Target sequence, the arginine repressor from Gammaproteobacteria: MIVRDQSSLLLNTLRELLTAKVVHTQADIQAALRERGITANQSKISRCLHKLGAVKTKNETGQVVYQLLKEPAPIPTSPTLTQLITDIVHNEMMIIIHTSPGSASLIARILDHQQQKLGILGTVAGDDTIIVIPASIKTLRQTLNSIKSSLHLHLP

Starting binder sequence, a 73-residue minibinder: SLSEIIEEFLRKDPKSDKEQYRNGEDIVRKIEEAKRRGLFKREYKRDVYAVIQYLIDYEMPDLADRLIQVLPQ

In silico complex, binder last:
């Protein structure tokens, strides 16, 4: 039995086109899809780009362009992020990140963009505290070190 | 006030990716200008964190990076 899904076809074709970096703007995408027999309106393409996690940015001519990254988008590397984190501690099962008041959900969102890379199962953010659940307690130390490296933290 | 401007931005329902990115550019520029003019007060930090989170959530990391650099050192 062959299962075919038009949404799957669109997503897979879009992933292929963006991975090969042969399209950049929504107009390019629509044209390339039409060449492959796929008709999709702007709204459907936009939803698919969102599902794929395609980043949007502005090129030199002011056009919005899309790029699908093999890894999650690079998280902001500004040293200013280190100033929002006041402490990182852990027990045998989870990591706790203390942050400046109001910034916990921002930091947690940044970590969530890199869950697989960092070995994070999930996060819960309050106002100034993040609970980080590692993918495995056996690799908790690796997750801790990866978080410190990814956020450019200078903590011991 | 900057808080009212940010709240209005967060309430928008853009009809296209182009409009959404333009709205993001506009709010980033206004916050950057407020910082340069010394109008960025401590109470606006939470509003700015919310904008940064929005920009990340909607896959505009270049704009998010610009705004993170505005945060006090």
């Amino acid at each position: 039995m062959i299962v075919r899904d038009q949404s799957s076809l669109l997503l897979n074709t879009l992933r292929e086109l963006l991975t090969a970096k042969v399209v950049h703007t929504q107009a390019d995408i629509q044209a390339a899809l039409r060449e492959r027999g796929i008709t999709a309106n702007q709204s459907k393409i936009s939803r698919c780009l969102h599902k794929l996690g395609a980043v949007k940015t502005k090129n030199e001519t002011g056009q919005v362009v899309y790029q699908l990254l093999k890894e999650p988008a690079p998280i902001p590397t500004s040293p200013t992020l280190t100033q929002l984190i006041t402490d990182i501690v852990h027990n045998e099962m989870m990591i706790i990140i203390h942050t400046s008041p109001g910034s916990a959900s921002l930091i947690a969102r940044i970590l969530d963009h890199q869950q697989q890379k960092l070995g994070i199962l999930g996060t819960v953010a309050g106002d100034d505290t993040i609970i980080v659940i590692p993918a495995s307690i056996k690799t908790l130390r690796q997750t801790l070190n990866s978080i410190k490296s990814s956020l450019h933290l200078h903590l011991p | 006030s900057l808080s009212e401007i940010i709240e209005e931005f967060l309430r928008k329902d853009p009809k296209s990716d182009k409009e959404q990115y333009r709205n993001g550019e506009d709010i980033v520029r206004k916050i950057e200008e407020a910082k340069r003019r010394g109008l960025f007060k401590r109470e606006y930090k939470r509003d700015v964190y919310a904008v940064i989170q929005y920009l990340i959530d909607y896959e505009m990391p270049d704009l998010a990076d610009r705004l993170i650099q505005v945060l006090p050192q």

The site had two main parts. The binder's second helix, with the loop after its third, met target strands around Lys56, Lys58 and Tyr66. Its third helix lay against target Gly102, Ser105, Leu106 and Arg109, while its fourth reached target Val55, Pro76 and Leu81 nearby.

All structures and outcomes here are a model's predictions, plausible but never checked by measurement. Each trial was compared with the baseline, the best design up to that point.

## Trial 1: Gln53→Glu/Tyr58→His/Asp62→Glu

In the binder's third helix, Gln53 hydrogen-bonded to target Ser105 and rested on Arg109, while Tyr58 grazed target Lys56. Binder Asp62 hydrogen-bonded to target Thr57.

The variant scored above the starting design and became the baseline. Glu53 kept the Ser105 bond and added a salt bridge to Arg109 and a hydrogen bond to the Leu106 backbone. His58 made a backbone hydrogen bond with Lys56, whereas Glu62 hardly reached Thr57. The new charge pair plausibly helped, though no edit was tested alone.

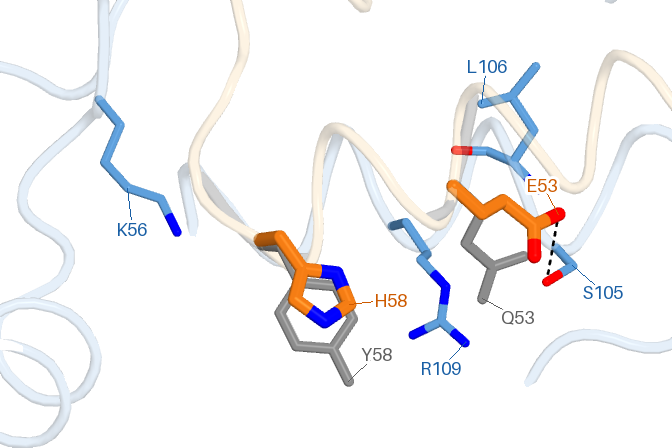
Gln53→Glu and Tyr58→His beside target Lys56, Ser105, Leu106 and Arg109, with old side chains gray, new ones orange and target residues blue. Here and below, any dashes link polar atoms that lie close in one sampled model; the text goes by what most predictions agree on, which may be fewer bonds.

## Trial 2: Glu25→Gly/Tyr49→Asp/Leu71→Met

Binder Glu25 formed a salt bridge with target Lys58, and Leu71 touched target Thr80. Tyr49, in the binder's third helix, nestled among target Leu84, Gly102, Ser103 and Leu106.

These edits were predicted to diminish binding sharply, and the complex could not be modelled reliably. Aspartate probably suited the largely nonpolar patch poorly, while glycine removed a charge pair and may have loosened its helix.

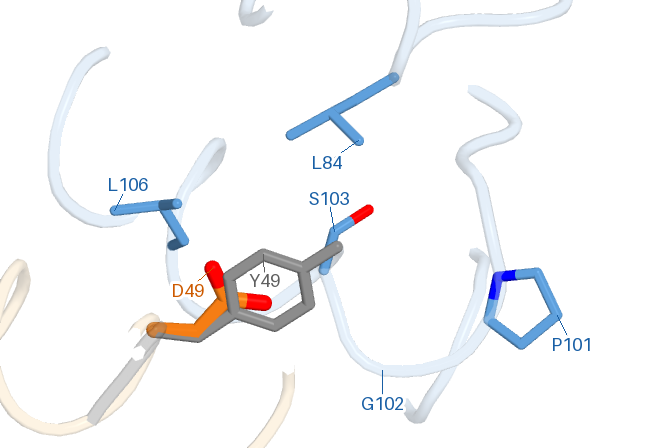
Tyr49→Asp, overlaid on the baseline pose, near target Leu84, Gly102, Ser103 and Leu106.

## Trial 3: Ala50→Arg/Val51→Ala

Neither Ala50 nor Val51, both in the binder's third helix, had a lasting contact with the target.

The pair scored above the baseline and was carried forward. Arg50 hydrogen-bonded to target Ser105 and the Gly102 backbone, while Ala51 stayed out of contact. Arginine's reach likely outweighed the loss of the bond between binder Asp17 and target Ser46.

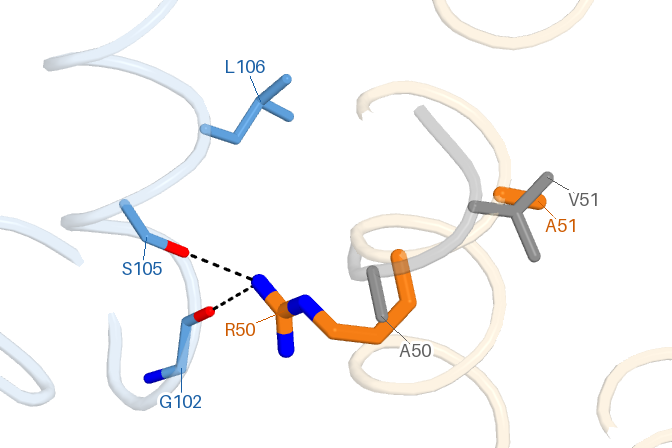
Ala50→Arg and Val51→Ala with target Gly102, Ser105 and Leu106.

## Trial 4: Lys18→Glu/Tyr49→Phe/Glu59→Gly

Binder Lys18 brushed target Val64, Tyr49 occupied its patch by target Leu106, and the binder's loop residue Glu59 paired backbone to backbone with target Lys56.

This combination scored below the baseline. Glu18 settled against Val64 and Gly59 kept the backbone bond, but Phe49 no longer reached Leu106. That lost packing was a possible cause.

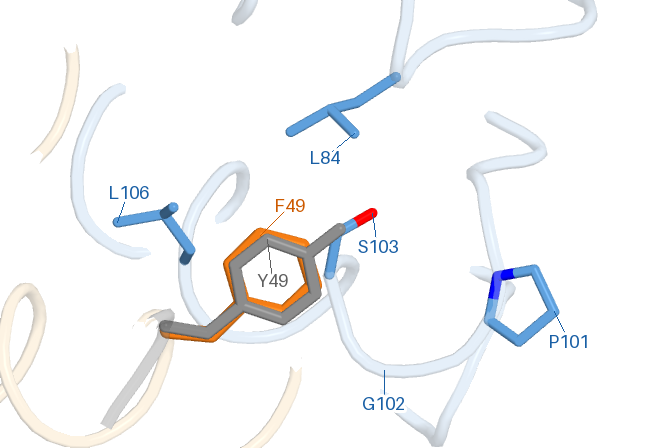
Tyr49→Phe among target Leu84, Gly102, Ser103 and Leu106.

## Trial 5: Arg46→Phe/Met60→Gln

Arg46, in the binder's third helix, touched target Gly102 and formed a salt bridge with Asp127. Binder Met60 leaned on target Lys56.

Predicted binding was greatly diminished. Phe46 still touched Gly102 but could not pair with Asp127. Gln60 left the interface, and binder Asp17 and Gln20 also let go of Lys56, so both parts of the site apparently suffered.

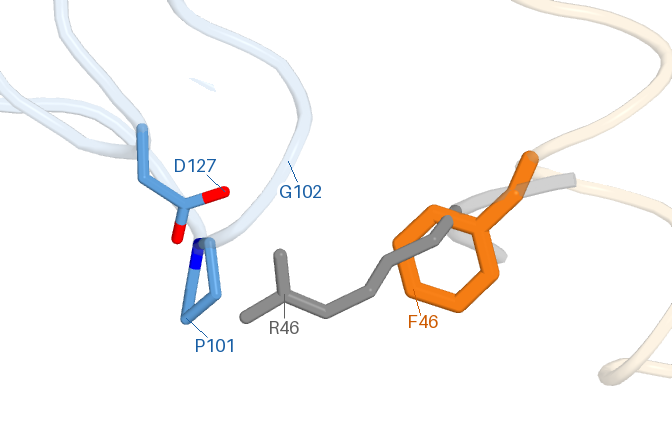
Arg46→Phe near target Pro101, Gly102 and Asp127.

## Trial 6: Tyr21→Arg/Tyr49→Trp

Binder Tyr21 lay across target Lys56, Lys58 and Val64, and Tyr49 sat between target Leu84 and Leu106.

The design scored far below the baseline, with no dependable placement on the target. Arginine would have brought positive charge between two lysines, and tryptophan may have been too bulky for its patch. Either could have been responsible.

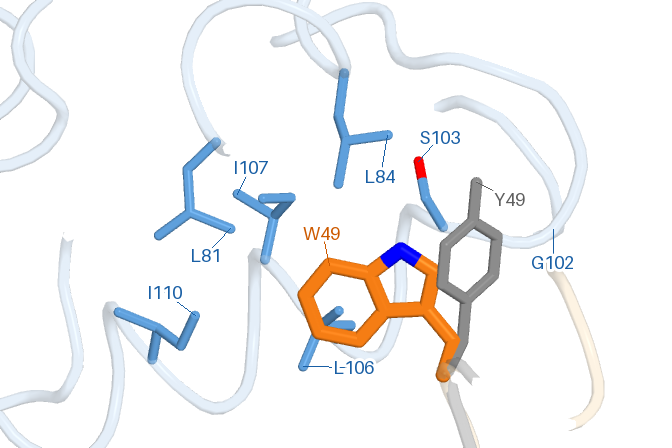
Tyr49→Trp, overlaid on the baseline pose, near target Leu81, Leu84, Leu106 and Ile110.

## Trial 7: Glu25→Asp/Asp57→Glu/Gln73→His

Binder Glu25 and Asp57 packed against, and formed salt bridges with, target Lys58 and Arg109 respectively. The binder's last residue, Gln73, skimmed target Thr80 and Gln83.

Although conservative, the edits were predicted to diminish binding. Both salt bridges survived, and His73 remained marginal. However, Asp25 lost the packing on Lys58, and binder Glu53 lost its contacts with target Leu106, suggesting that length mattered as well as charge.

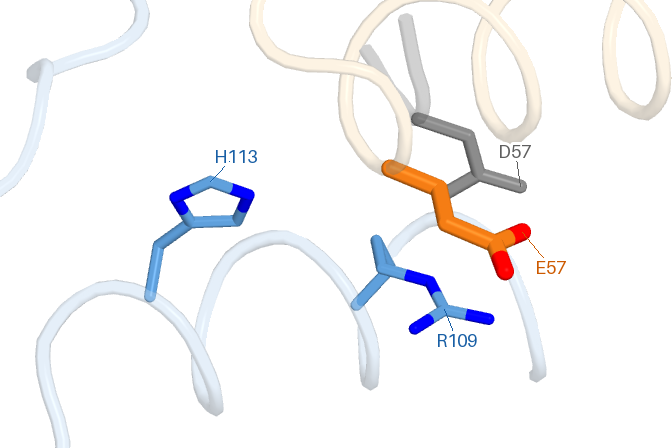
Asp57→Glu beside target Arg109 and His113.

## Trial 8: Asp65→Pro/Leu71→Tyr/Pro72→Asp

Asp65, in the binder's fourth helix, lightly touched target Pro76 and Thr77. In the binder's tail, Leu71 grazed target Leu84 and Pro72 made no regular contact.

The variant fell far below the baseline and yielded no trustworthy complex. Such faint contacts hardly explained the drop. Proline, which lacks the backbone hydrogen that a helix uses, may have distorted the binder itself.

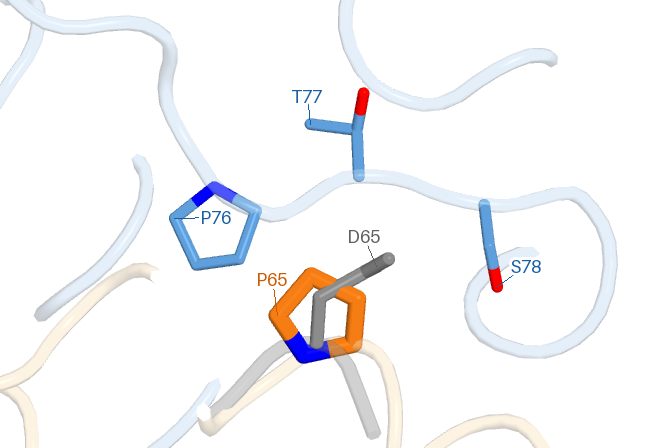
Asp65→Pro, overlaid on the baseline pose, near target Pro76, Thr77 and Ser78.

## Trial 9: Tyr49→Met/Glu53→Arg

Binder Tyr49 covered the patch around target Leu84, while Glu53 engaged target Ser105, Leu106 and Arg109.

A large loss of binding was predicted, and the binder's position became uncertain. Arg53 would have set a like charge against Arg109, and flexible methionine may have been a poor substitute for a flat ring.

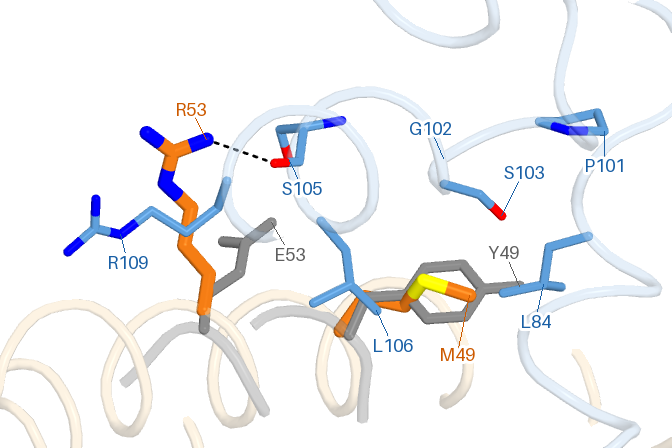
Tyr49→Met and Glu53→Arg with target Leu84, Ser105, Leu106 and Arg109.

## Trial 10: Lys12→Ala/Lys18→Glu/Glu59→Gly

Binder Lys12 sat in a loop off the interface, Lys18 just reached target Val64, and Glu59 bonded to target Lys56 through its backbone.

The edits were predicted to boost binding and entered the baseline. Glu18 packed on Val64 and Gly59 kept its bond, which needs no side chain. Binder Asp17 regained target Ser46, and Glu62 packed on target Thr57. Less positive charge near the target's lysines may have helped. Trial 4 shared two of these edits, which cast suspicion on its Phe49, although Ala12, still out of contact, also differed.

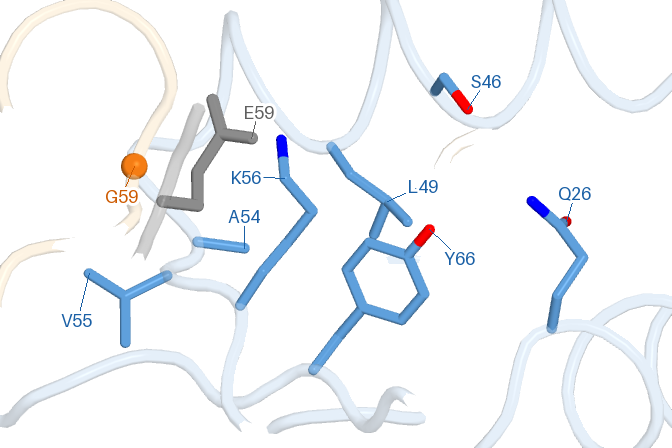
Glu59→Gly near target Ala54, Val55, Lys56 and Tyr66.

## Trial 11: Tyr44→Asp/Tyr49→Phe

In the binder's third helix, Tyr44 had no stable target contact, whereas Tyr49 touched target Leu84, Gly102, Ser103 and Leu106.

The result scored below the baseline. Asp44 made no contact, Phe49 again missed Leu106, and binder Arg50 lost its hydrogen bonds to target Gly102 and Ser105. Either edit might have shifted how the helix sat.

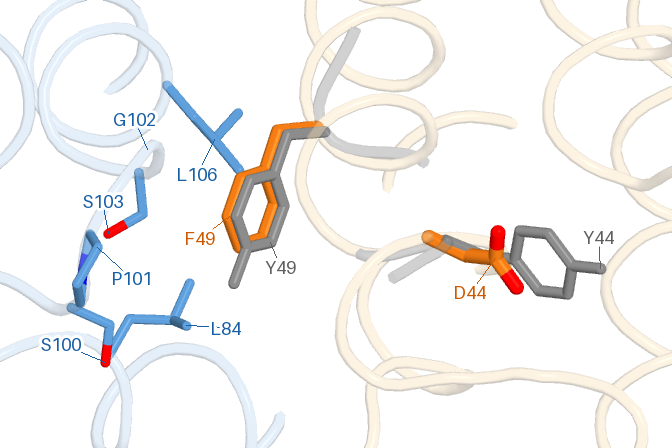
Tyr44→Asp and Tyr49→Phe with target Leu84, Gly102, Ser103 and Leu106.

## Trial 12: Glu7→Arg/Tyr49→Phe/Met60→Leu

Glu7, in the binder's first helix, lay off the interface. Binder Tyr49 reached target Leu106, and Met60 rested on target Lys56.

The variant scored about level with the baseline and was not kept. Arg7 touched nothing on the target and Leu60 preserved the Lys56 packing, though binder Tyr21 lost its own. Phe49 missed Leu106 once more, so any cost of phenylalanine was apparently small or offset here.

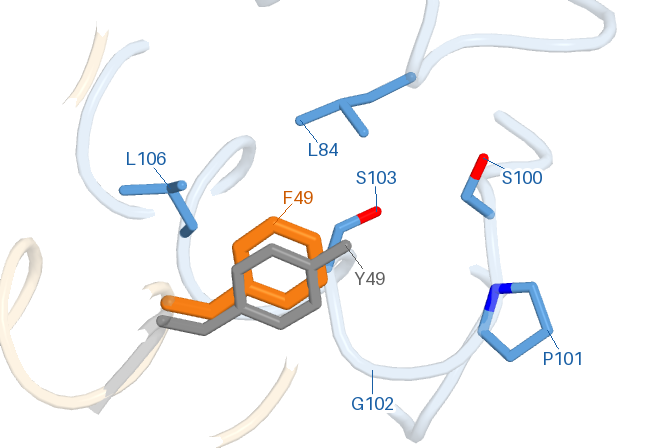
Tyr49→Phe beside target Leu84, Pro101, Gly102 and Leu106.

## Trial 13: Asp17→Tyr/Asp57→Glu

Asp17, in the binder's second helix, hydrogen-bonded to target Ser46 and Tyr66 and touched Lys56. Binder Asp57 lay against target Arg109 in a salt bridge.

Together the edits were predicted to diminish binding severely. Tyr17 packed on target Gln26, Lys56 and Tyr66 but made neither hydrogen bond. Glu57 kept only the salt bridge, and, as in trial 7, binder Glu53 lost its bond to the target's Leu106 backbone. Added bulk seemingly could not replace well-placed polar contacts.

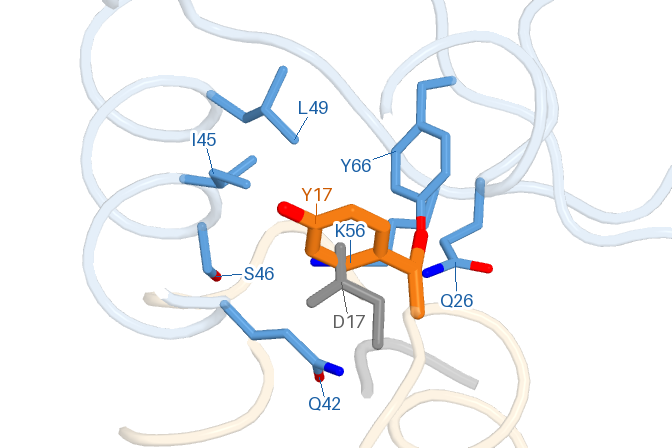
Asp17→Tyr among target Gln26, Ser46, Lys56 and Tyr66.

## Trial 14: Pro61→Arg/Asp65→Ala

In the binder's fourth helix, Pro61 rested on target Val55 and Asp65 on target Pro76.

Predicted binding was essentially unchanged, and the baseline stood. Arg61 traded Val55 for target Ile75 and a hydrogen bond to the Ala73 backbone, while Ala65 still touched Pro76. Other contacts appeared, including a backbone bond from binder Ile68 to target Ser78, but extra contacts did not guarantee a gain.

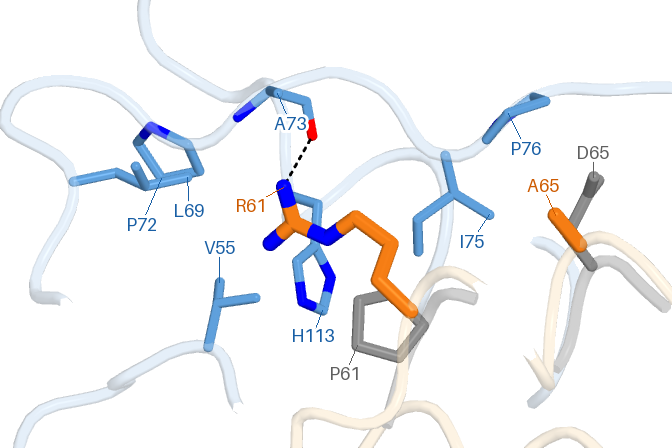
Pro61→Arg and Asp65→Ala near target Val55, Ala73, Ile75 and Pro76.

## Trial 15: Asp17→Leu/Glu18→Asp

Binder Asp17 held target Ser46 and Tyr66 by hydrogen bonds, and its neighbor Glu18 packed on target Val64.

This pair scored below the baseline. Leu17 made nonpolar contacts with target Leu49, Ala54, Val55 and Tyr66, while Asp18 took up a salt bridge to Lys56 and a hydrogen bond to Tyr66. That may have partly compensated, but binder Gln20 lost its bond to Lys56, and Tyr21 and Glu25 stopped packing on target Lys58.

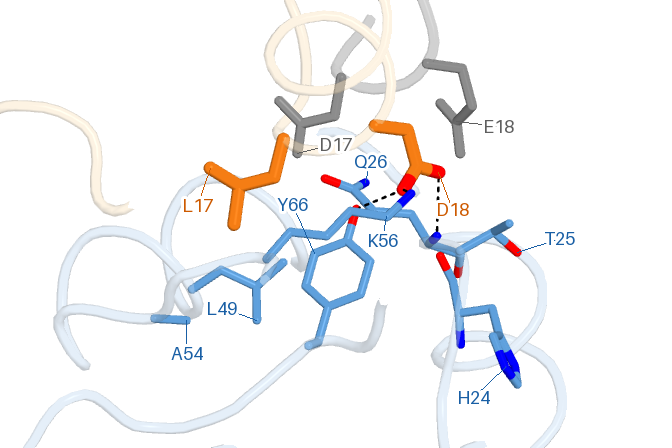
Asp17→Leu and Glu18→Asp with target Leu49, Ala54, Lys56 and Tyr66.

## Trial 16: Arg46→Gln/Ile52→Glu

Binder Arg46 touched target Gly102 and paired with Asp127. Further along the same helix, Ile52 packed on target Leu106.

The variant scored far below the baseline, and no convincing arrangement emerged. Glutamine could not supply the salt bridge, and glutamate would have pressed a charge against leucine. Both were likely liabilities.

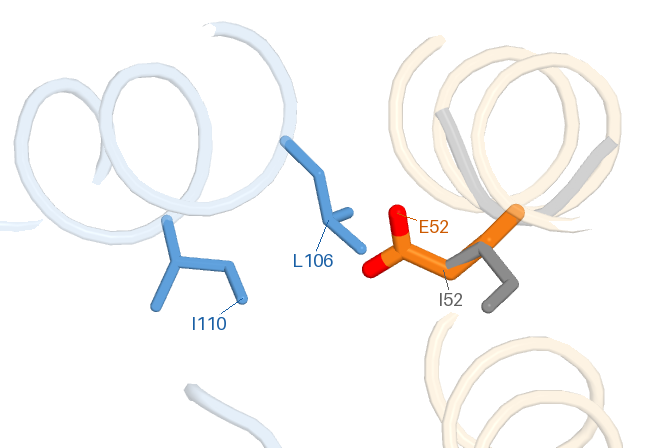
Ile52→Glu, overlaid on the baseline pose, beside target Leu106 and Ile110.

## Trial 17: Phe40→Leu/Asp65→Gln

Phe40, in a binder loop, had no persistent target contact. Binder Asp65 touched target Pro76.

A boost in binding was predicted, making this the new baseline. Leu40 stayed off the interface and Gln65 kept the Pro76 contact. Binder Ile68 gained packing on target Thr77 and a backbone bond with Ser78, and binder Gln69 bonded to the Thr77 backbone. Glutamine suits helices better than aspartate and may have helped seat this one, but alanine, also helix-friendly, brought no gain in trial 14, so Leu40 may have contributed.

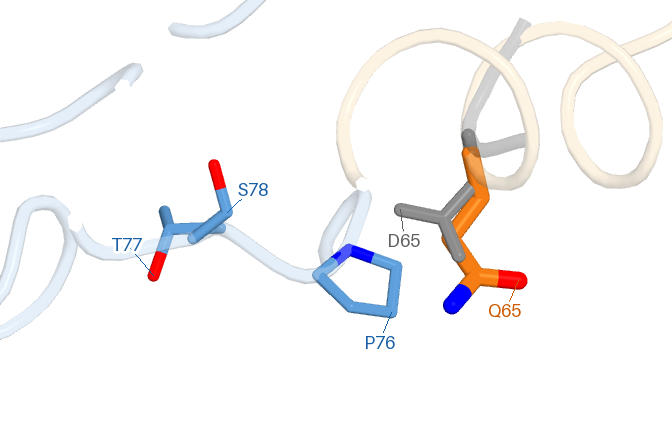
Asp65→Gln next to target Pro76, Thr77 and Ser78.

## Trial 18: Tyr49→Phe/Arg50→Gln

Binder Tyr49 packed between target Leu84 and Leu106, and Arg50 hydrogen-bonded to target Ser105 and the Gly102 backbone.

The edits scored far below the baseline. This time Phe49 kept all of tyrosine's packing partners, including Leu106, but Gln50 lost touch with the target. Since other Phe49 variants had fared less badly, losing arginine's reach was probably the larger cost.

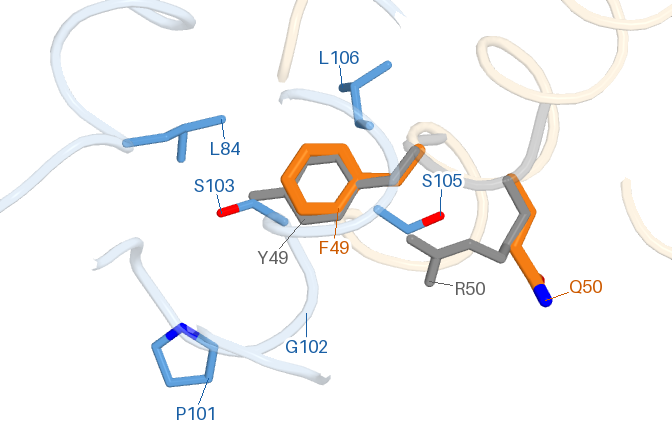
Tyr49→Phe and Arg50→Gln near target Leu84, Gly102, Ser105 and Leu106.

## Trial 19: Glu18→Leu/Met60→Tyr

Binder Glu18 lay against target Val64, and Met60 against target Lys56.

Binding was predicted to diminish steeply, so the baseline was retained. Leu18 only grazed target Val55, Tyr60 moved to target Leu69 and Lys70, and binder Asp17 lost its Ser46 bond and its packing on Lys56 and Tyr66. The binder seemed to have slipped from its seat on the strands.

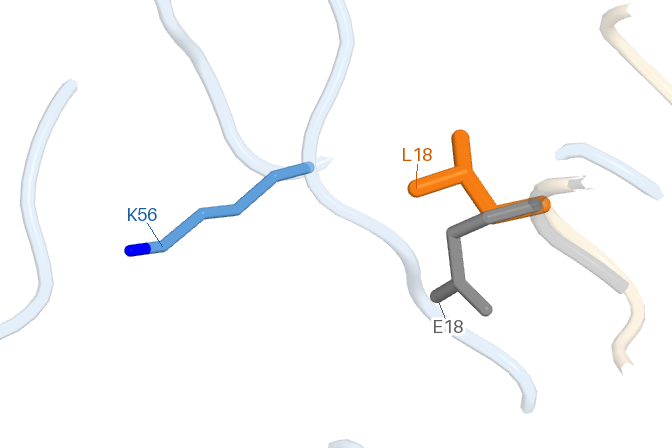
Glu18→Leu near target Lys56, with the baseline binder overlaid on the new pose.

## What the target wanted

The best design came from trial 17 and also carried the edits of trials 1, 3 and 10. It scored far above the start, with a confidently modelled interface.

Final binder sequence: SLSEIIEEFLRADPKSDEEQYRNGEDIVRKIEEAKRRGLLKREYKRDVYRAIEYLIDHGMPELAQRLIQVLPQ

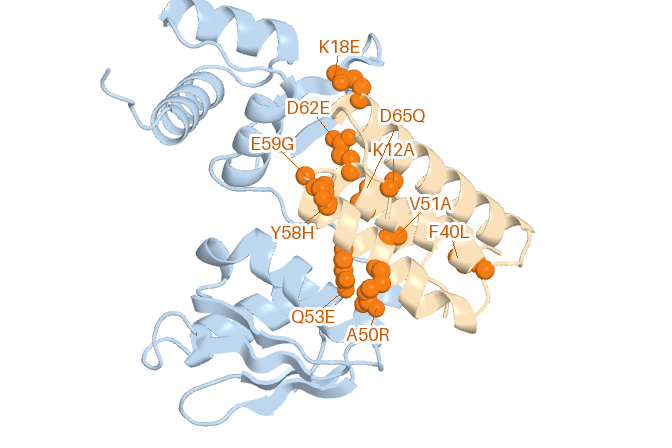
The final complex, with the target pale blue, the binder pale orange and side chains that differ from the start as orange spheres.

Because edits came in groups, the preferences for single positions remained inferences. On the binder's third helix, the predictions favored nonpolar packing ringed by matched polar groups. Tyr49 and Ile52 covered target Leu106 and its surroundings, with phenylalanine at 49 neutral at best. Long, positive Arg46 and Arg50 reached target Asp127 and Gly102/Ser105 respectively, while acidic Glu53 and Asp57 faced target Arg109.

Against the target's lysine-bearing strands, they favored the binder's acidic Asp17, Glu18 and Glu25, hydrogen-bonding Gln20, aromatic Tyr21, and methionine or perhaps leucine at 60. Binder position 59 needed only its backbone. The fourth helix, carrying Gln65, Ile68 and Gln69, added packing and backbone bonds along the target's Pro76 to Ser78 loop.

The predictions disfavored designs that put acids at binder positions 49 or 52, set arginine against the target's positive residues, or gave up Asp17, Arg46 or Arg50. Variants that resized the acids at 25 and 57, placed bulkier rings at 49 or 60, or put proline in the middle of the fourth helix also scored lower.